Biochemist: The target is a SnoaL-like domain-containing protein from Actinomycetes: MTETTTRSETPAGHRLGQYVRFWNAPTEQEQLELAAAAFADGVEYRAEIGILSGTQALMDFRNQFVAHLGGAALRLRERPRVHHDRARLRWQILTEDGDGAPFATGTDVLHLDEDGRITSVTAFLDQAPEGFEPAAHH

The starting binder is this nanobody: QVQLVESGGGLVQPRGSLRLSCAASGFTSNMYFTSWYRQAPGKEREMVSTISNNGRYRNYSDSVKGRFTISRDNAKNTVYLHMNSLKPEDTAVYYCNALLPNGDPWGQGTQVTVSS

Co-folded model of the target and the binder:
């Protein structure tokens, strides 16, 4: 480890950076590279909107979401918290229409494997977008 | 599976009006956003307007703000695009698409032609 090592150079910190960059990556090639680096095989993303399994499902959802909003970016609201094999990220989604106000905010809890790769994500909305009501399922 | 069917396109004079419909069937409970897109010959598909499942969030591209209105009737699982003050530049095939966690449903499209 170099003397200039920062939070982003730890194994967990590096993986969390790759996770955020995955959501913000505009091209399929960048998304695939970041997903291969950050996610374990069979990664599962569990959110109020639904359950996504595998990197292709995450890419498809990410791309559809950005398209429906005419552009979007994910930014962290605070420094990630990490302990043992868990990480907590608090994020906001910004859109060009939002004039700097977040479209939504939320919290992801990540499970990490021995290599620091993400095996699962549990995502909650902290501040839902206007007009969003989670579906009631039967 | 969700299926989307567009209707209501046609030939219209400048400054005329049309209403497009996007009827959804199948497992529609997870459709959190529904959007209208359009594609003119030789151009890339572009988002026109988006509506949330309860209708309170509505977004419009700059090119249609003030002229187009999106709405929905959840009893019929249908999203509408009310187009007013139509211009020749609005000529395109109009598609609807829904945000789903596992899927990317598109309709076949409906042609809108505004005569010059």
């Amino acid at each position: 480890m170099t003397e200039t090592t920062t939070r982003s150079e730890t194994p967990a910190g590096h993986r969390l950076g790759q996770y955020v960059r995955f959501w913000n990556a505009p091209t399929e090639q960048e998304q695939l590279e970041l997903a291969a680096a950050a996610f374990a095989d069979g990664v599962e993303y569990r959110a109020e909107i639904g359950i996504l399994s595998g990197t292709q499902a995450l890419m498809d959802f990410r791309n559809q979401f950005v398209a429906h909003l005419g552009g979007a970016a994910l930014r962290l609201r605070e420094r990630p918290r990490v302990h043992h094999d868990r990480a907590r990220l608090r994020w906001q989604i910004l859109t060009e229409d939002g004039d700097g106000a977040p479209f939504a905010t939320g919290t992801d809890v990540l499970h990490l494997d021995e290599d620091g790769r993400i095996t699962s994500v549990t995502a909650f909305l902290d501040q839902a977008p206007e007009g969003f009501e989670p579906a009631a399922h039967h | 599976q969700v299926q989307l069917v567009e209707s209501g396109g046609g030939l219209v004079q400048p400054r005329g009006s049309l209403r497009l419909s996007c009827a959804a069937s199948g497992f529609t409970s997870n459709m959190y956003f529904t959007s209208w897109y359009r594609q003119a010959p030789g151009k890339e598909r572009e988002m026109v307007s988006t509506i949330s499942n309860n209708g309170r969030y509505r977004n419009y591209s700059d090119s249609v703000k003030g002229r187009f209105t999106i709405s929905r009737d959840n009893a019929k699982n249908t999203v509408y695009l009310h187009m007013n003050s139509l211009k020749p530049e609005d000529t395109a095939v109009y598609y609807c698409n829904a945000l789903l966690p596992n899927g990317d449903p598109w309709g076949q499209g409906t042609q809108v032609t505004v005569s010059s």

Where do they meet?

Structural biologist: Numbering sequentially along each chain, the site includes a target helix carrying Phe61, Gln64, Phe65, His68 and Leu69, strand residues such as Ile51 and Phe103, and loops around Ile49 and Gly131. Binder Phe33, Tyr57 and Leu99 lie against the helix, while binder Ser35, Thr50, Asn97 and the Leu99 backbone hydrogen-bond to target His68. These structures, and every verdict on whether an edit helps binding, are computed rather than measured. Each design is compared with the baseline, the best design so far.

Biochemist: What does p.Asn59Asp do? In the binder's CDR2, Asn59 only grazes target Leu69 and Asp97.

Structural biologist: It ranks far lower and yields no reliable pose. A plausible reason is that the new negative charge is repelled by target Asp97.

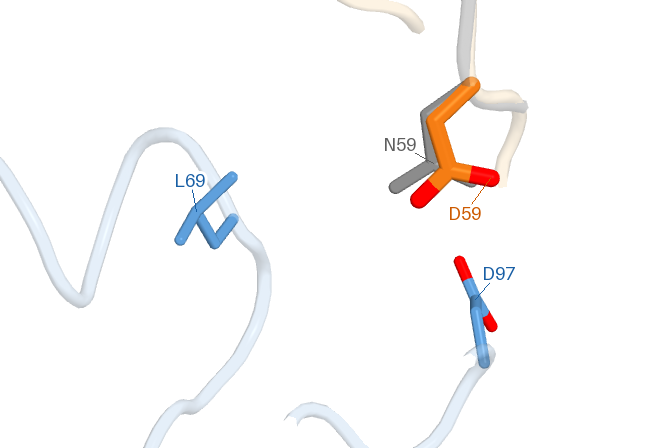
The p.Asn59Asp variant is overlaid on the baseline pose, with the old side chain gray, the new one orange, and target Leu69 and Asp97 blue. Throughout, dashed lines are the polar contacts of just the one model drawn; the discussion ignores those that don't recur across predictions.

Biochemist: Binder Tyr57, also in CDR2, rests on target Leu69 and Phe103. How does p.Tyr57Phe fare?

Structural biologist: The predicted effect is negative, and the binder's placement becomes uncertain. Since the ring is retained, the hydroxyl seems to contribute, though the contacts don't show how.

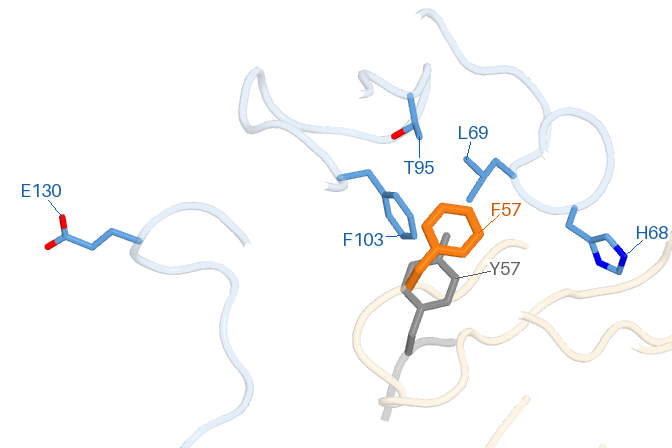
The p.Tyr57Phe edit is shown with target His68, Leu69 and Phe103.

Biochemist: And p.Ser52Ala? This CDR2 serine just brushes target Gly131.

Structural biologist: It is predicted to be very harmful, with no dependable pose. So light a contact doesn't explain that; perhaps the hydroxyl helps shape the binder's own loop.

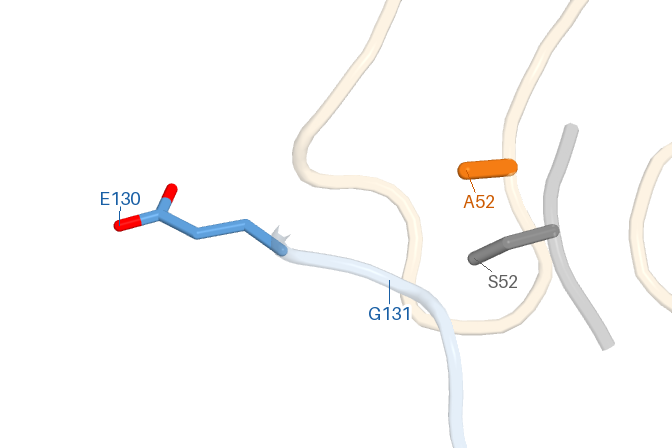
The p.Ser52Ala edit appears beside target Glu130 and Gly131.

Biochemist: What about p.Tyr57Arg, replacing the ring that lies on target Leu69 and Phe103?

Structural biologist: That design ranks far lower and cannot be placed with confidence. A flexible, charged side chain probably suits this hydrophobic patch poorly, which would fit the milder loss with phenylalanine.

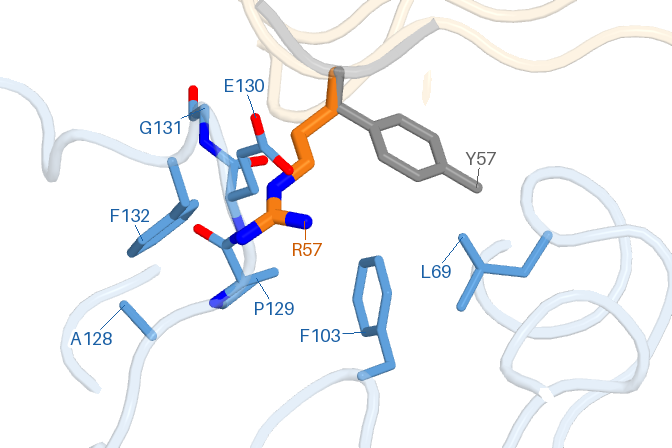
The p.Tyr57Arg variant is laid onto the baseline pose near target Leu69, Phe103 and Glu130.

Biochemist: Suppose the serine skimming target Gly131 becomes aromatic, with p.Ser52Tyr?

Structural biologist: The predicted effect is strongly negative, and no trustworthy pose emerges. There may be too little room for a ring beside that target loop, although alanine suggests that being small is not enough.

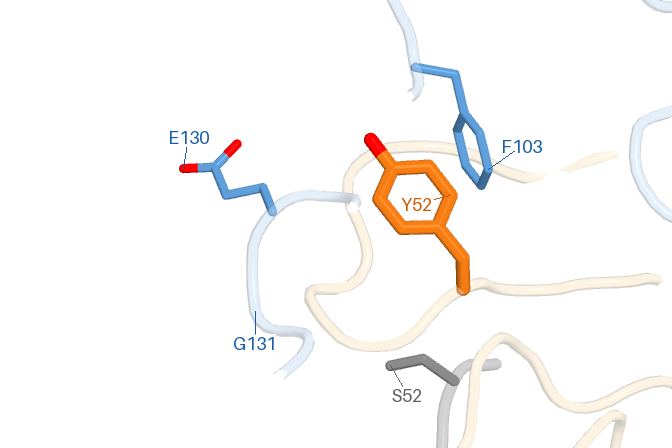
The p.Ser52Tyr edit is drawn with target Phe103, Glu130 and Gly131.

Biochemist: In CDR1, binder Tyr32 leans on target Ile49 and Phe132. What happens with p.Tyr32Arg?

Structural biologist: It is predicted to destabilize the complex greatly, leaving the new contacts uncertain. Those nonpolar target residues presumably favor an aromatic face over a charged group.

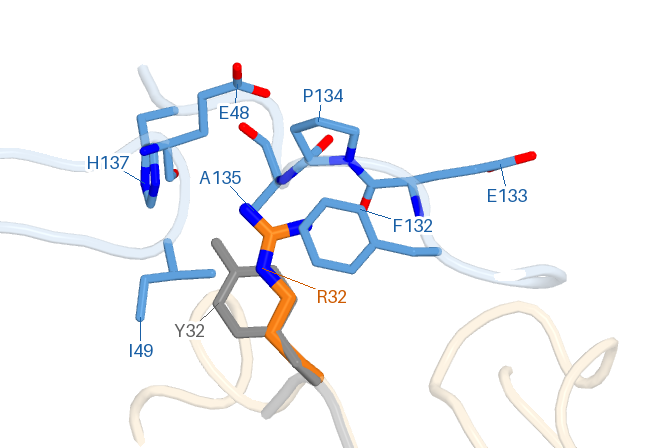
The p.Tyr32Arg variant is superimposed on the baseline pose near target Glu48, Ile49 and Phe132.

Biochemist: How about p.Ser52Arg, at the light contact with target Gly131?

Structural biologist: It ranks far below the baseline, without a credible pose. Target Glu130 and Glu133 are nearby, but any charge attraction apparently fails to replace what the small serine provides.

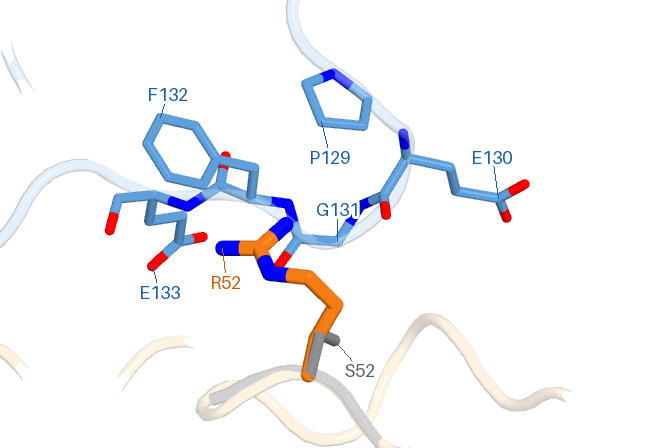
The p.Ser52Arg variant is overlaid on the baseline pose beside target Glu130, Gly131 and Glu133.

Biochemist: Binder Ser35 in CDR1 hydrogen-bonds to target His68. What comes of p.Ser35Phe?

Structural biologist: A large negative effect is predicted, and the pose is unresolved. Phenylalanine cannot supply that hydrogen bond and probably crowds the histidine. The starting design is still the baseline.

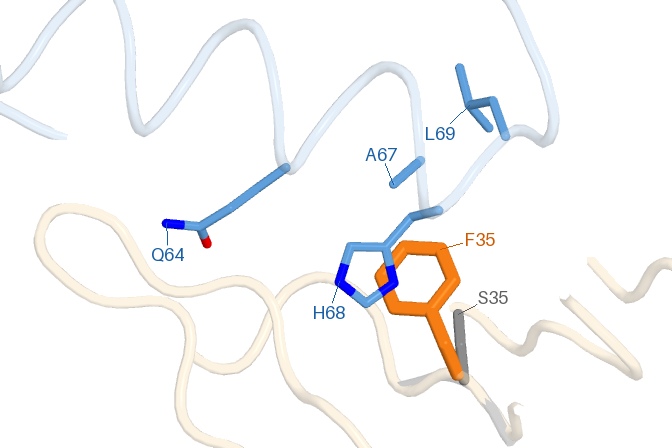
The p.Ser35Phe variant is placed on the baseline pose with target Gln64, Ala67, His68 and Leu69.

Biochemist: In CDR3, binder Gly103 scarcely reaches target Gln64. What does p.Gly103Ser do?

Structural biologist: It ranks higher and becomes the baseline. The serine's contact with target Gln64 is just as marginal, so the contacts don't explain the gain. Replacing glycine may make the loop less floppy.

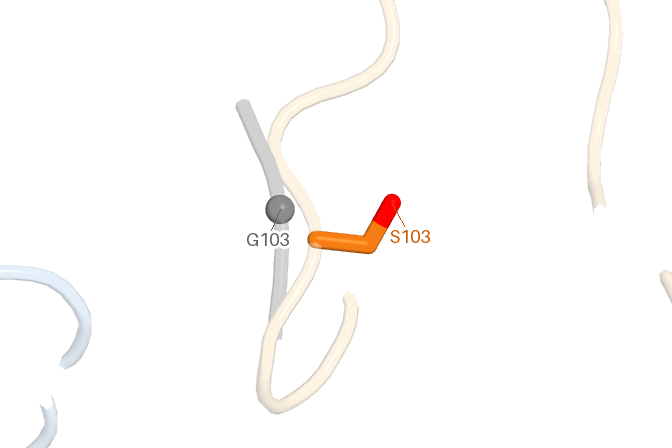
The p.Gly103Ser edit is shown with no target residue close enough to draw.

Biochemist: Binder Phe33 in CDR1 sits against target Phe65, His68, Leu69 and Phe103. How does p.Phe33Leu turn out?

Structural biologist: It is predicted to stabilize the complex and is carried forward. Leu33 keeps only target Leu69, and binder Asn53 loses a hydrogen bond to the target Glu133 backbone. However, binder Ser35 now nestles against target His68, while framework Tyr37 meets target Ala67 and hydrogen-bonds to the His68 backbone. The smaller side chain may let its neighbors settle closer to the helix.

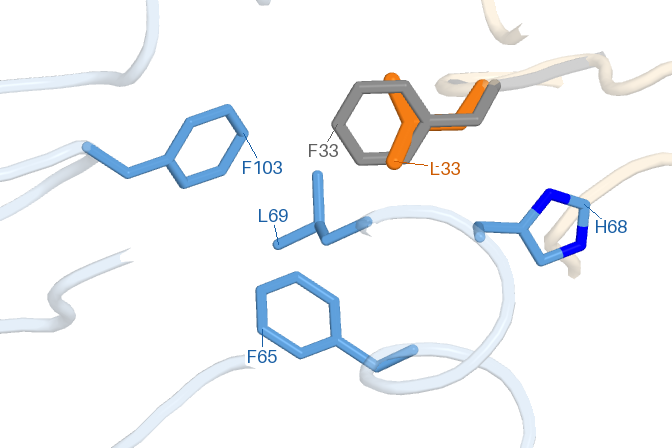
The p.Phe33Leu edit is seen among target Phe65, His68, Leu69 and Phe103.

Biochemist: And p.Asn102Leu? That CDR3 asparagine hydrogen-bonds to the backbone of target Ile51.

Structural biologist: It is predicted to be harmless but no improvement, so the baseline stays. Leucine gives up the bond and lightly brushes target Ile51 and Leu52. Perhaps the bond is worth little, or nonpolar contact offsets its loss.

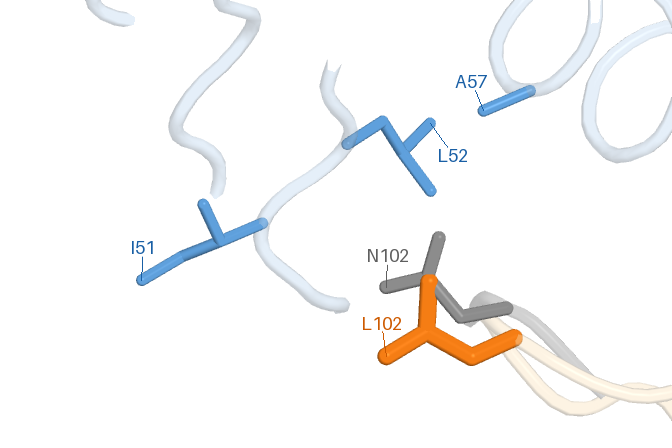
The p.Asn102Leu edit appears with target Ile51, Leu52 and Ala57.

Biochemist: In this baseline, binder Ser52 rests against target Gly131. What about p.Ser52Glu?

Structural biologist: The design ranks far lower and has no convincing pose. Repulsion from target Glu130 could contribute, but alanine, tyrosine and arginine also fare badly, suggesting a need for serine's combination of small size and a hydroxyl.

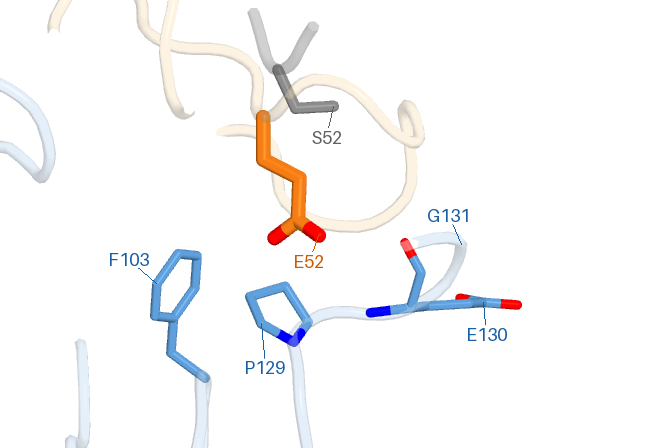
The p.Ser52Glu edit is shown near target Pro129, Glu130 and Gly131.

Biochemist: Binder Tyr32 currently lies on target Phe132. What follows from p.Tyr32Glu?

Structural biologist: The predicted effect is strongly negative. Glutamate still contacts target Phe132, but is probably a poor partner for its ring. Together with arginine, this suggests that neither charge can stand in for the aromatic surface.

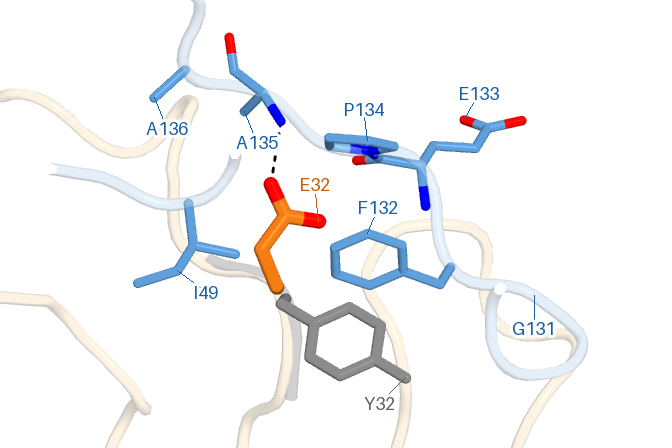
The p.Tyr32Glu edit is drawn with target Ile49, Phe132 and Glu133.

Biochemist: Binder Leu100 in CDR3 has only glancing contact with target Phe61 and Gln64. How does p.Leu100Gln do?

Structural biologist: It is predicted to be helpful and joins the baseline. Glutamine touches the same pair just as lightly, while binder Asn59 gains packing against target Asp97. A polar residue may suit a position so little buried by the target, though its own contacts offer no explanation.

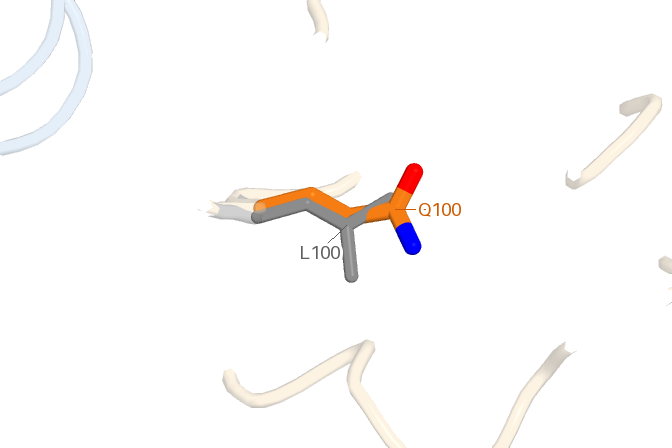
The p.Leu100Gln edit is pictured without target residues, as none is near enough to draw.

Biochemist: Next door, binder Leu99 fits against target Phe61, Gln64, Phe65 and His68, with its backbone hydrogen-bonded to that histidine. What does p.Leu99Trp do?

Structural biologist: It is predicted to destabilize the complex severely. Yet tryptophan keeps those contacts, reaches target Ile49 and Phe132, and hydrogen-bonds to the target Phe61 backbone. Binder Leu33 gains target Phe65, and binder Ser52 and Asn53 bond to the backbones of target Gly131 and Glu133, while binder Asn59 loses its packing with target Asp97. These contacts don't account for the drop; the bulky ring may strain the fit.

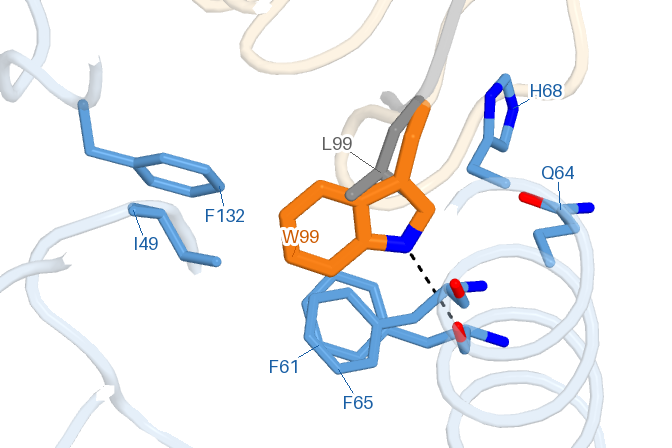
The p.Leu99Trp edit is shown among target Ile49, Phe61, Gln64, Phe65, His68 and Phe132.

Biochemist: Binder Leu33 rests on target Leu69. What happens with p.Leu33Val?

Structural biologist: It ranks far lower. Valine contacts target His68 instead, and binder Leu99 and Pro101 pick up target Ile49. Although leucine outranks the larger phenylalanine, valine may be too small to fill the space.

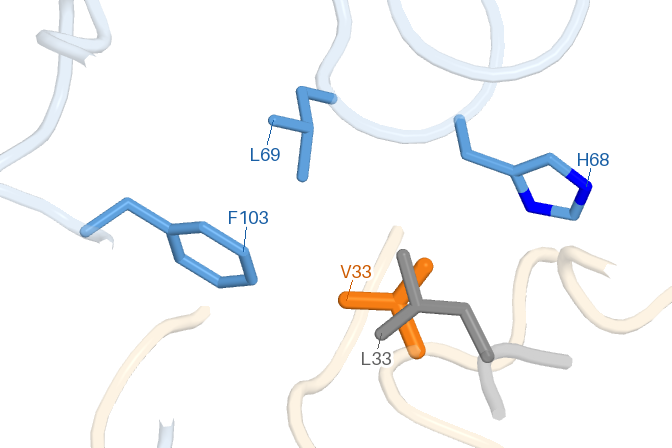
The p.Leu33Val edit appears with target His68, Leu69 and Phe103.

Biochemist: And p.Leu33Ile, at that same contact with target Leu69?

Structural biologist: It ranks about level with the baseline, so leucine stays. Like valine, isoleucine switches to target His68, with binder Leu99 and Pro101 reaching target Ile49; binder Tyr32 also meets target Ala135. Such similar contacts hardly explain the different outcomes. Volume may matter more, since isoleucine matches leucine in size.

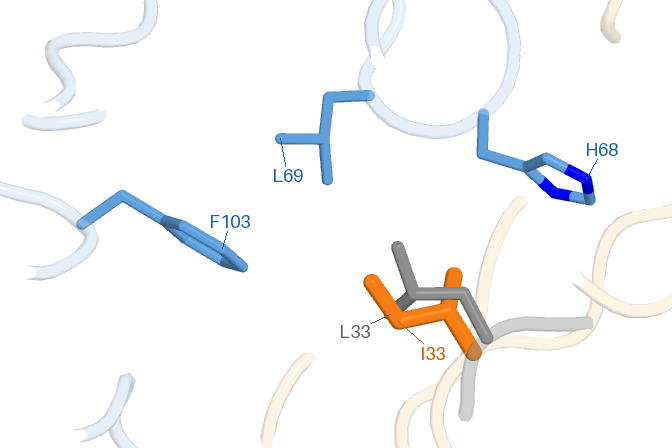
The p.Leu33Ile edit is drawn beside target His68, Leu69 and Phe103.

Biochemist: Which design is best overall?

Structural biologist: The one carrying p.Phe33Leu + p.Leu100Gln + p.Gly103Ser, which ranks far higher than the start and has an interface predicted with moderate confidence: QVQLVESGGGLVQPRGSLRLSCAASGFTSNMYLTSWYRQAPGKEREMVSTISNNGRYRNYSDSVKGRFTISRDNAKNTVYLHMNSLKPEDTAVYYCNALQPNSDPWGQGTQVTVSS

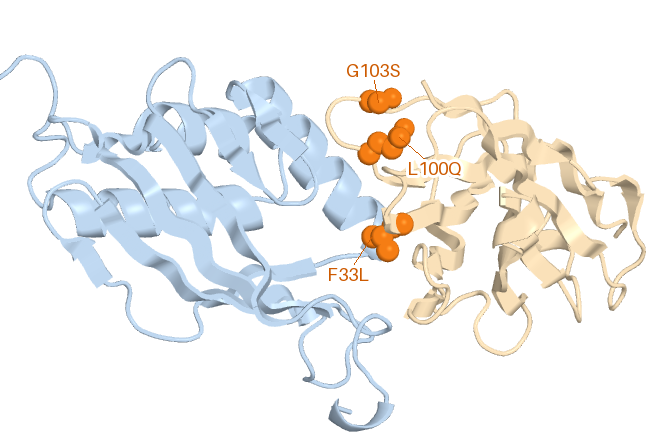
The whole final complex shows the target in pale blue and the binder in pale orange, with the side chains from p.Phe33Leu + p.Leu100Gln + p.Gly103Ser as orange spheres.

Biochemist: So what does this target want from a binder?

Structural biologist: The predictions favor hydrogen bonds around target His68, surrounded by well-sized hydrophobic groups. Binder Ser35, Tyr37, Thr50, Asn97 and the Leu99 backbone supply those bonds. Against the helix, the favored binder residues are leucine at 99, leucine or isoleucine at 33, and tyrosine at 57, with another tyrosine at 32 beside target Ile49. Binder Asn59 bonds to the target Leu69 backbone, and framework Lys65 forms a salt bridge with target Asp97.

Lightly engaged binder positions matter too: the predictions favor serine at 52 and 103 and glutamine at 100, while 102 accepts asparagine or leucine. They argue against replacing Ser52, putting charge at 32, arginine or phenylalanine at 57 or aspartate at 59, shrinking 33 to valine, and placing bulky rings at 33, 35 or 99, even when a ring touches more of the target.